User: An aspartate sits on a strand at this site on an SCP2 domain-containing protein from Bacillariophyta, the diatoms. How does my nanobody meet it?

Target: MSSTSEVFAAMSEAVAGNGGKSLQRKFKQGKVVFTINGDNVYSLDLSSPTDCKVAEGDIFDGKADLQVLCTEEVMGKMINKEIQPQQAFMKGMLKIKGKMNLAMKLTAVLAATRKKLPTSKL

Starting nanobody: EVQLVESGGGLVQAGGSLRLSCAASGFAFSISLMGWYRQAPGKQRVVVASIYSPDFYYYPDSVKGRFTISRDNAKNTVYLQMNSLKPEDTAVYYCAKFGRFGKNDNHWGQGTQVTVSS

Here is the predicted structure of the unmutated complex.
Amino acid sequence: MSSTSEVFAAMSEAVAGNGGKSLQRKFKQGKVVFTINGDNVYSLDLSSPTDCKVAEGDIFDGKADLQVLCTEEVMGKMINKEIQPQQAFMKGMLKIKGKMNLAMKLTAVLAATRKKLPTSKL
Amino acid sequence: EVQLVESGGGLVQAGGSLRLSCAASGFAFSISLMGWYRQAPGKQRVVVASIYSPDFYYYPDSVKGRFTISRDNAKNTVYLQMNSLKPEDTAVYYCAKFGRFGKNDNHWGQGTQVTVSS
């Protein structure tokens, strides 16, 4: 459904301005790297109270608090609430390395991202 | 300077096996995402495996169960074990160091030819 680039563009929009403040309140801080389809790498930086952002690549140079790996299909299913991140993890569809308490809060990031995607076929 | 040198390619019959190696230098190998790509004639270069650590890797469905990526951080080497090879696996195989700032920042080796005959 939504491509990887569309998802992360929506995530960038979701963390802009007041959206980022709302998410950061739940996370306190967080440096997350997503690797989609094994080679599409994106960073989410919720560690700055005034400058939350999404960027291509691993801007943390291997030092993110959380690394997340899945396929584009699985990301789409999690965005669309067809599977929860914890279910995807338990089924081996989502691989996670790092701070597990941050992993349990991924649902909030995905929900904010969903709100910025076109509603066609959600 | 990042250098990636692939080896181990060749001609093999369908059902056979090959092991590719990639000797890496010029960067902090142990913390880098490494991968193997392939490019068949007239096709785009596509990822067939990537690895960060022994428990953090990726395979597309087309090779899952047949290909195994591994790395030896002491030797700065990444491997691709290819089993149950099919004619469709015929391609030039490239070792890759994934870029810090996205795919345009990737580094590539020269490639090694794999030819699977029926």

Model: All structures and binding outcomes here come from computation, and none from measurement. With each chain numbered sequentially, not by an antibody scheme, that residue is target Asp39. Binder Tyr37 hydrogen-bonds to it, Lys103 forms a salt bridge with it, and Val47 and Phe98 rest against it. Each variant is compared with the template, the best design so far.

User: What happens with binder Ser50 to His and Tyr57 to Asn, in CDR2?

Model: The pair is computed to be strongly unfavorable. Ser50 hydrogen-bonds to the backbone of target Gly38, while Tyr57 grazes target Leu69 and Lys95. The variant has no reliable pose. Histidine may crowd the backbone, but either substitution could be responsible.

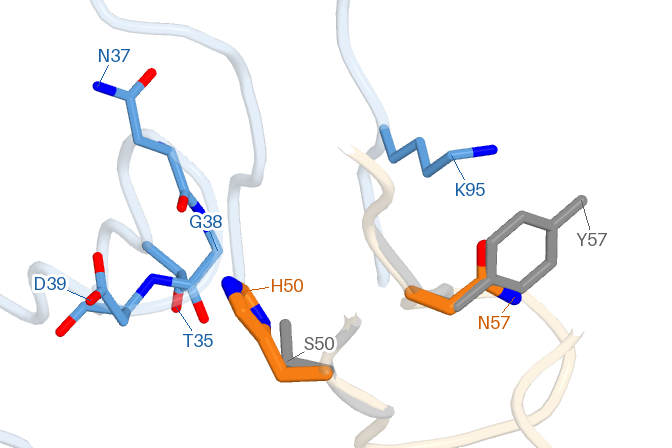
Ser50 to His and Tyr57 to Asn on the template's pose, with old side chains gray, new ones orange, and target residues, including Gly38 and Lys95, blue. The close-ups each come from a single predicted structure, whose polar contacts are dashed; some don't hold up in repeat predictions, and the text doesn't count them.

User: And Tyr52 to Ser?

Model: This is computed to be very unfavorable. In CDR2, Tyr52 lies against target Gln67 and hydrogen-bonds to it. Serine keeps a hydroxyl but probably lacks the reach, and the binder's placement becomes uncertain.

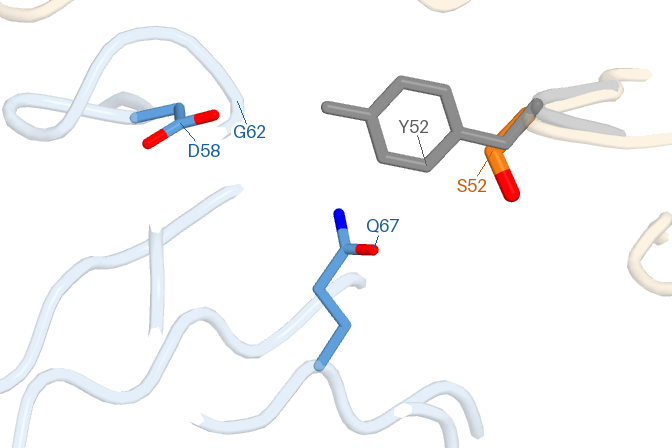
Tyr52 to Ser, laid onto the template's pose, near target Asp58, Gly62 and Gln67.

User: What about Arg100 to Tyr, in CDR3?

Model: It is computed to be highly unfavorable. Arg100 hydrogen-bonds to the backbones of target Asp58 and Ile59 and leans on Asp61. Tyrosine gives no dependable pose, suggesting that a neutral ring suits this acidic loop less than a flexible cation.

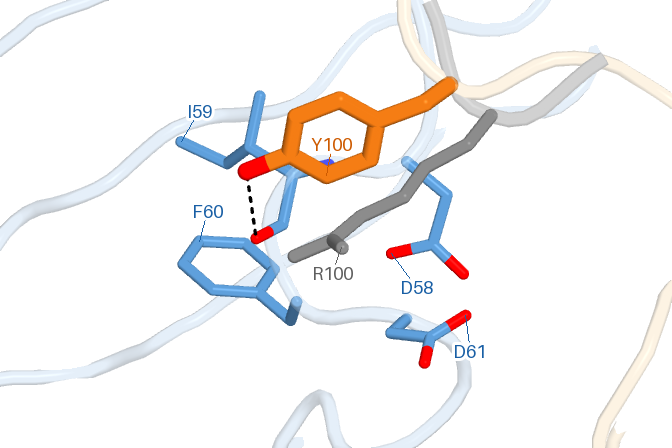
Arg100 to Tyr beside target Asp58, Ile59 and Asp61.

User: How about Ile31 to Thr with Phe101 to Gln?

Model: Together they are computed to be favorable, and both enter the template. Position 31, in CDR1, shifts from brushing target Asp61 to brushing Gly62. Position 101, in CDR3, stays at the fringe of target Glu56 and Gly57. These faint contacts explain little, though polar side chains may suit this polar rim.

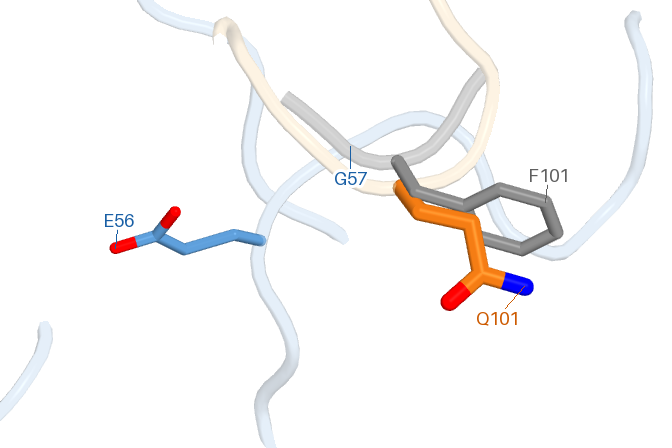
Phe101 to Gln near target Glu56 and Gly57.

User: Ser50 to Asn with Lys103 to Arg?

Model: This variant is computed to be unfavorable. Asn50 keeps the bond to target Gly38 and, along with binder Val47, now presses on that glycine. In CDR3, Arg103 keeps the salt bridge to target Asp39 but loses lysine's packing against Asp39 and Asn40. Crowding or lost packing could account for it.

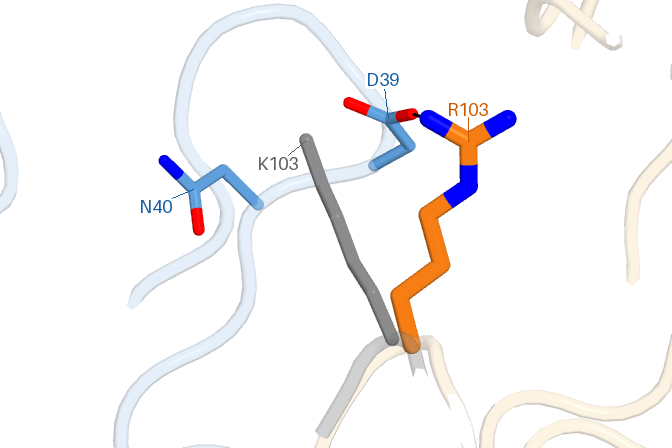
Lys103 to Arg beside target Asp39 and Asn40.

User: What of Tyr57 to Ile with Lys103 to Pro?

Model: They are computed to be strongly unfavorable, with no trustworthy pose. Tyr57 only skims the target, whereas Lys103 pairs with target Asp39. Proline removes that charge and may distort CDR3, although its effect is not isolated.

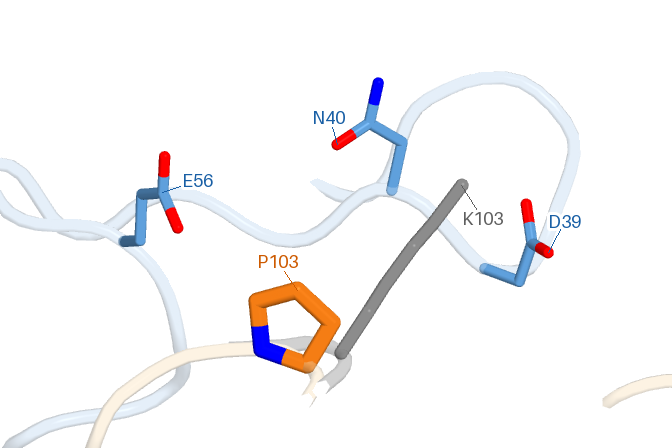
Lys103 to Pro near target Asp39, Asn40 and Glu56.

User: And Tyr57 to Glu with Lys103 to Arg?

Model: The computed effect is roughly neutral, so the template stays. Glu57 gains a hydrogen bond from its backbone to target Lys95. Arg103 touches target Asn40 but leaves Asp39, and binder Asp55 loses a salt bridge to target Lys97. Gains and losses may cancel.

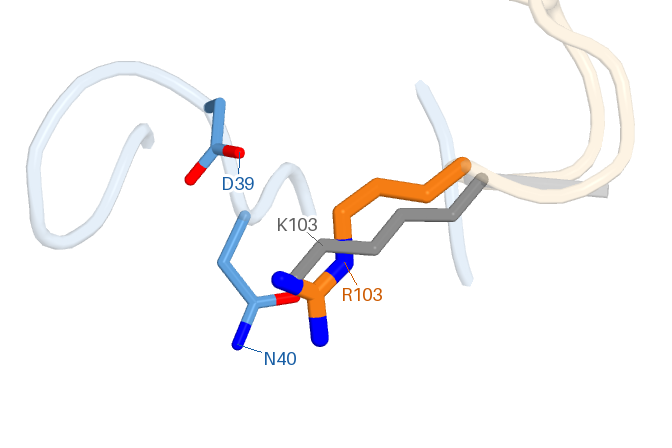
Lys103 to Arg with target Asp39 and Asn40.

User: What do Ala28 to Thr and Phe56 to Leu do?

Model: They are computed to be favorable, and both carry forward. Position 28, in CDR1, has no lasting target contact either way. In CDR2, Leu56 keeps phenylalanine's contacts with target Gln67, Lys95, Ile96 and Lys97, giving up Val68 and Leu69. Binder Tyr57 settles against target Lys95, while Asp55 loses its bridge to target Lys97. Leucine may fit these strands more comfortably, but the credit belongs to the pair.

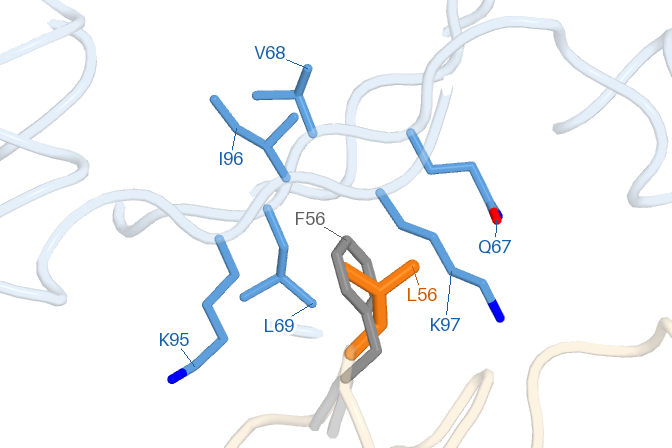
Phe56 to Leu against target Gln67, Leu69, Lys95 and Lys97.

User: Ser50 to His with Gly102 to Ser?

Model: That combination is computed to be very unfavorable, and the binder cannot be placed reliably. In the template, Ser50 bonds to target Gly38 and CDR3's Gly102 grazes target Glu56 and Gly57. Histidine's bulk is again a suspect, though losing glycine's flexibility could also matter.

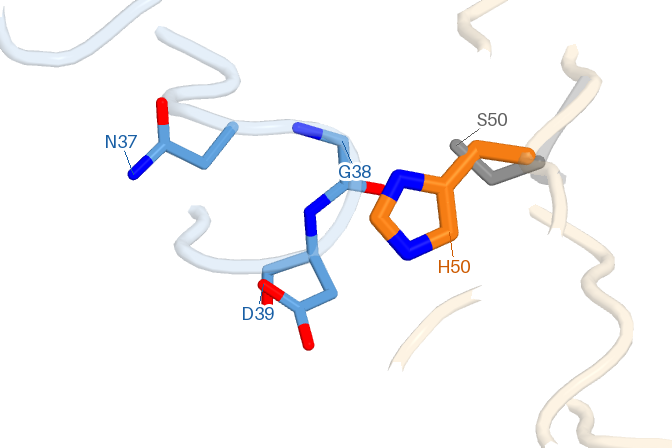
Ser50 to His, laid onto the template's pose, by target Asn37, Gly38 and Asp39.

User: What about Phe98 to Lys?

Model: This CDR3 substitution is computed to be favorable and joins the template. Phenylalanine merely rests on target Asp39. Lysine adds a salt bridge to it, a hydrogen bond to its backbone and contact with Val41, so complementing the charge is a likely reason. Binder Asn104 also engages target Asn40 and Val41, and Ser50 nestles against target Gly38. In exchange, binder Val47 leaves Asp39, and binder Tyr52 and Arg100 lose hydrogen bonds to target Asp58.

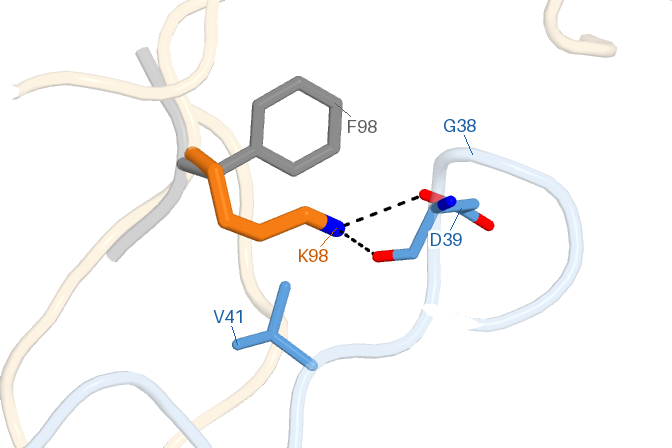
Phe98 to Lys beside target Gly38, Asp39 and Val41.

User: And Asp55 to Gly with Asn104 to Val?

Model: The result is computed to be unfavorable. Position 55, in CDR2, stays marginal to target Lys95. In CDR3, Val104 loses asparagine's packing on target Asn40 and Val41 and its bond to the Val41 backbone, and binder Lys98 also leaves Val41. Binder Lys103 gains polar links to target Asp39 and Asn40, apparently too little to compensate.

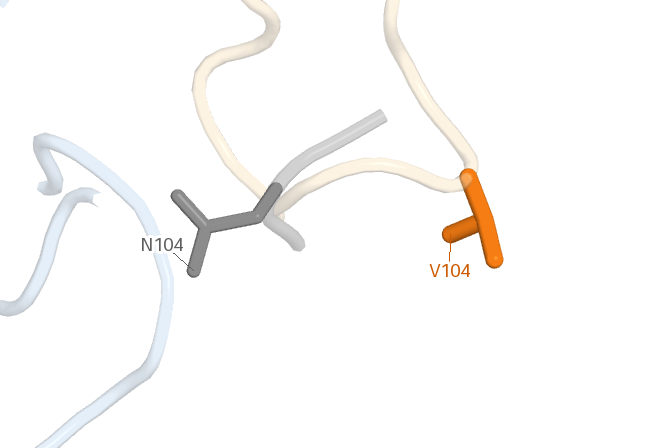
Asn104 to Val, with the old binder laid onto the new pose and no target residue near enough to draw.

User: Thr31 to Val with Arg100 to Lys?

Model: These are computed to be about neutral and are not kept. Position 31 still brushes target Asp61 and Gly62. Lys100 loses arginine's salt bridge to Asp61 and has no stable contact, which suggests that bridge is dispensable. Elsewhere, binder Tyr52 gains a hydrogen bond to target Thr35, and Ser50 loses its packing on target Gly38.

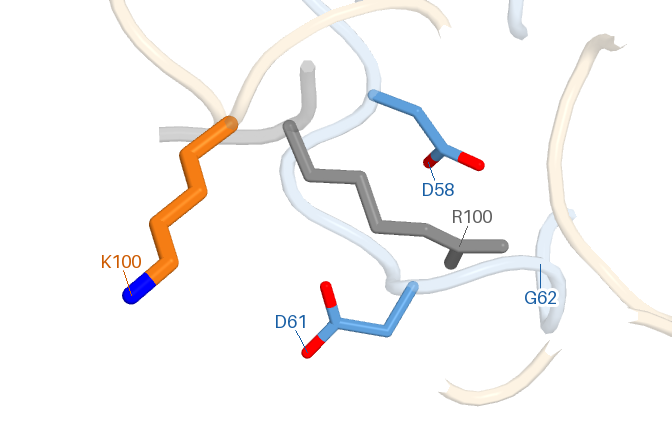
Arg100 to Lys near target Asp58, Asp61 and Gly62.

User: How do Lys98 to Tyr and Asn104 to Trp fare?

Model: They are computed to be highly unfavorable. Tyr98 contacts target Asp39 and Val41 and bonds to both backbones, but cannot form a salt bridge. Trp104 loses asparagine's hold on target Asn40 and Val41. Binder Lys103 now bridges to Asp39, yet seemingly cannot make up for the combined losses.

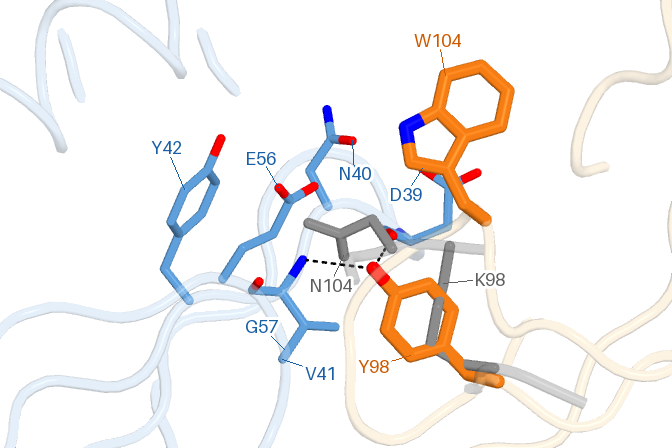
Lys98 to Tyr and Asn104 to Trp around target Asp39, Asn40 and Val41.

User: Ser50 to Asp with Tyr58 to Asn?

Model: This CDR2 pair is computed to be strongly unfavorable, leaving no convincing pose. Aspartate puts a negative charge at the contact with target Gly38, close to Asp39. Asparagine removes the ring covering target Asn37, Gly38 and Leu69. Either could be costly.

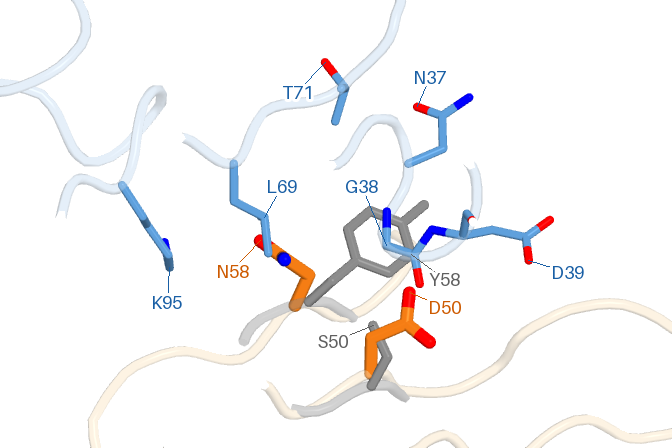
Tyr58 to Asn and Ser50 to Asp, laid onto the template's pose, near target Asn37, Gly38, Asp39 and Leu69.

User: What about Ser50 to Leu alone?

Model: By itself it is computed to be very unfavorable. Serine fits against target Gly38 and bonds to its backbone, whereas leucine yields no reliable placement. Every variant with a larger residue here fares worse, so space is probably tight.

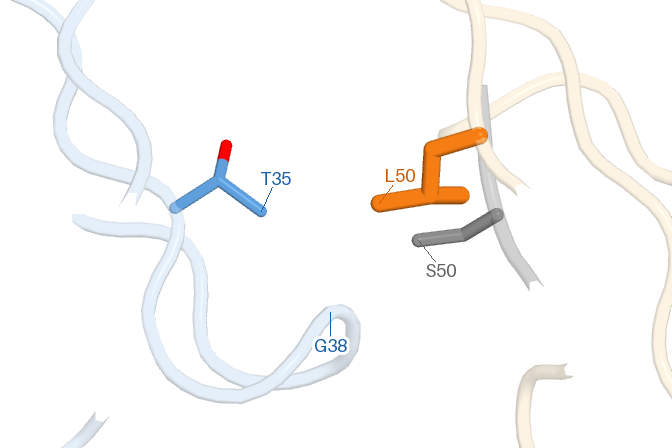
Ser50 to Leu beside target Thr35 and Gly38.

User: And Tyr58 to Pro alone?

Model: It too is computed to be strongly unfavorable, with an uncertain pose. Proline probably cannot cover target Asn37, Gly38 and Leu69 as tyrosine does, and it may also disturb the binder's backbone.

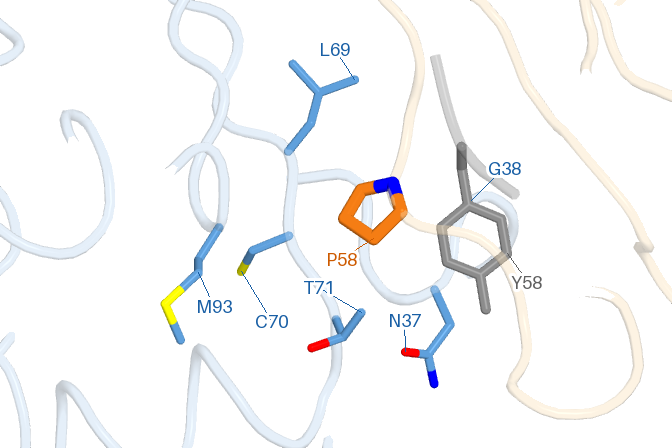
Tyr58 to Pro near target Asn37, Gly38 and Leu69.

User: Leu33 to Gln with Tyr57 to Glu?

Model: The two are computed to be unfavorable. In CDR1, Gln33 turns a faint contact with target Thr35 into a hydrogen bond. Glu57 trades packing on target Lys95 for a bond through its own backbone. Other contacts form too, but binder Lys98 loses its bridge to target Asp39 and its contact with Val41, and binder Asn104 leaves target Asn40. Those losses may outweigh the new bonds.

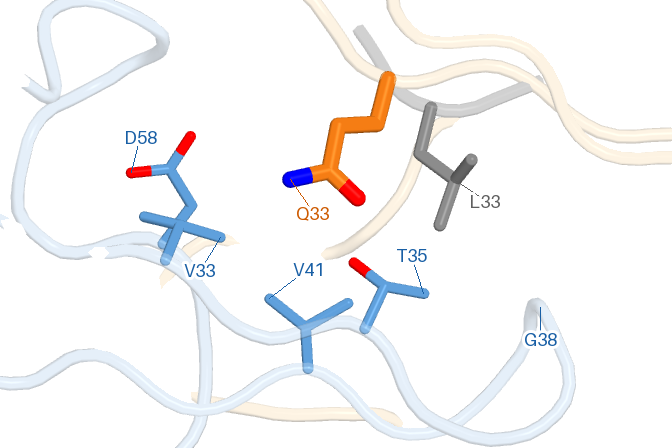
Leu33 to Gln near target Thr35, Gly38 and Val41.

User: What does Thr31 to Arg do?

Model: It is computed to be essentially neutral, and the template stands. Threonine grazes target Asp61 and Gly62, while arginine lies against target Lys63, where like charges may offset the added contact. Binder Asn104 also loses touch with target Asn40.

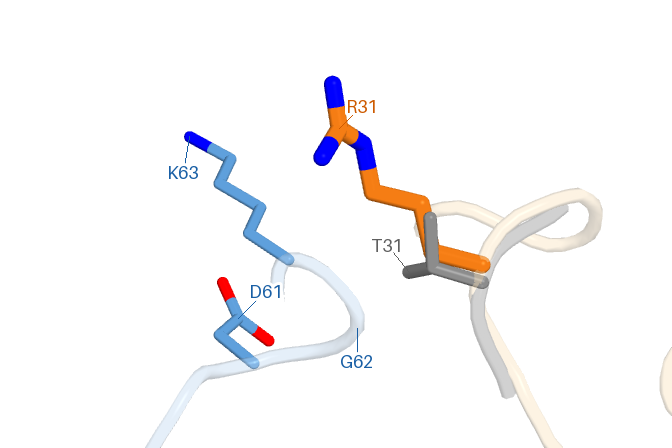
Thr31 to Arg near target Asp61, Gly62 and Lys63.

User: Which design is best overall?

Model: It is the template carrying Ala28 to Thr, Ile31 to Thr, Phe56 to Leu, Phe98 to Lys and Phe101 to Gln. It is computed to be far more favorable than the start, with a confidently predicted interface.

Final nanobody: EVQLVESGGGLVQAGGSLRLSCAASGFTFSTSLMGWYRQAPGKQRVVVASIYSPDLYYYPDSVKGRFTISRDNAKNTVYLQMNSLKPEDTAVYYCAKKGRQGKNDNHWGQGTQVTVSS

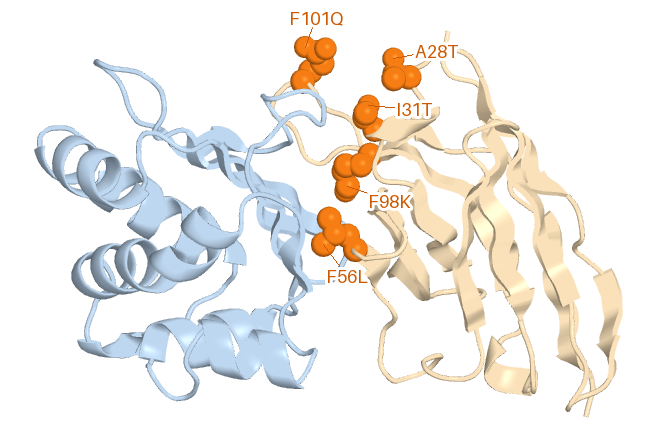
The final complex, with the target pale blue, the binder pale orange and side chains that differ from the start as orange spheres.

User: So what does this target want from a binder?

Model: The predictions favor polar partners around target Asp39: lysine at binder position 98 for its charge, framework Tyr37 for a hydrogen bond, and Asn104 for the nearby target Val41 backbone. In CDR2 they favor a small serine at 50 against target Gly38, with tyrosines at 52 and 58. Leucine at 56 suits the target strands in the models, as do polar residues at binder 31 and 101 on the rim, though these gains all come from paired substitutions. At binder 100, arginine or lysine appears acceptable.

They disfavor larger side chains at binder 50, serine at 52, proline at 58 and tyrosine at 100. Paired variants also caution against proline at 103, hydrophobic replacements at 104, and adding peripheral hydrogen bonds at the expense of the salt bridge between binder Lys98 and target Asp39.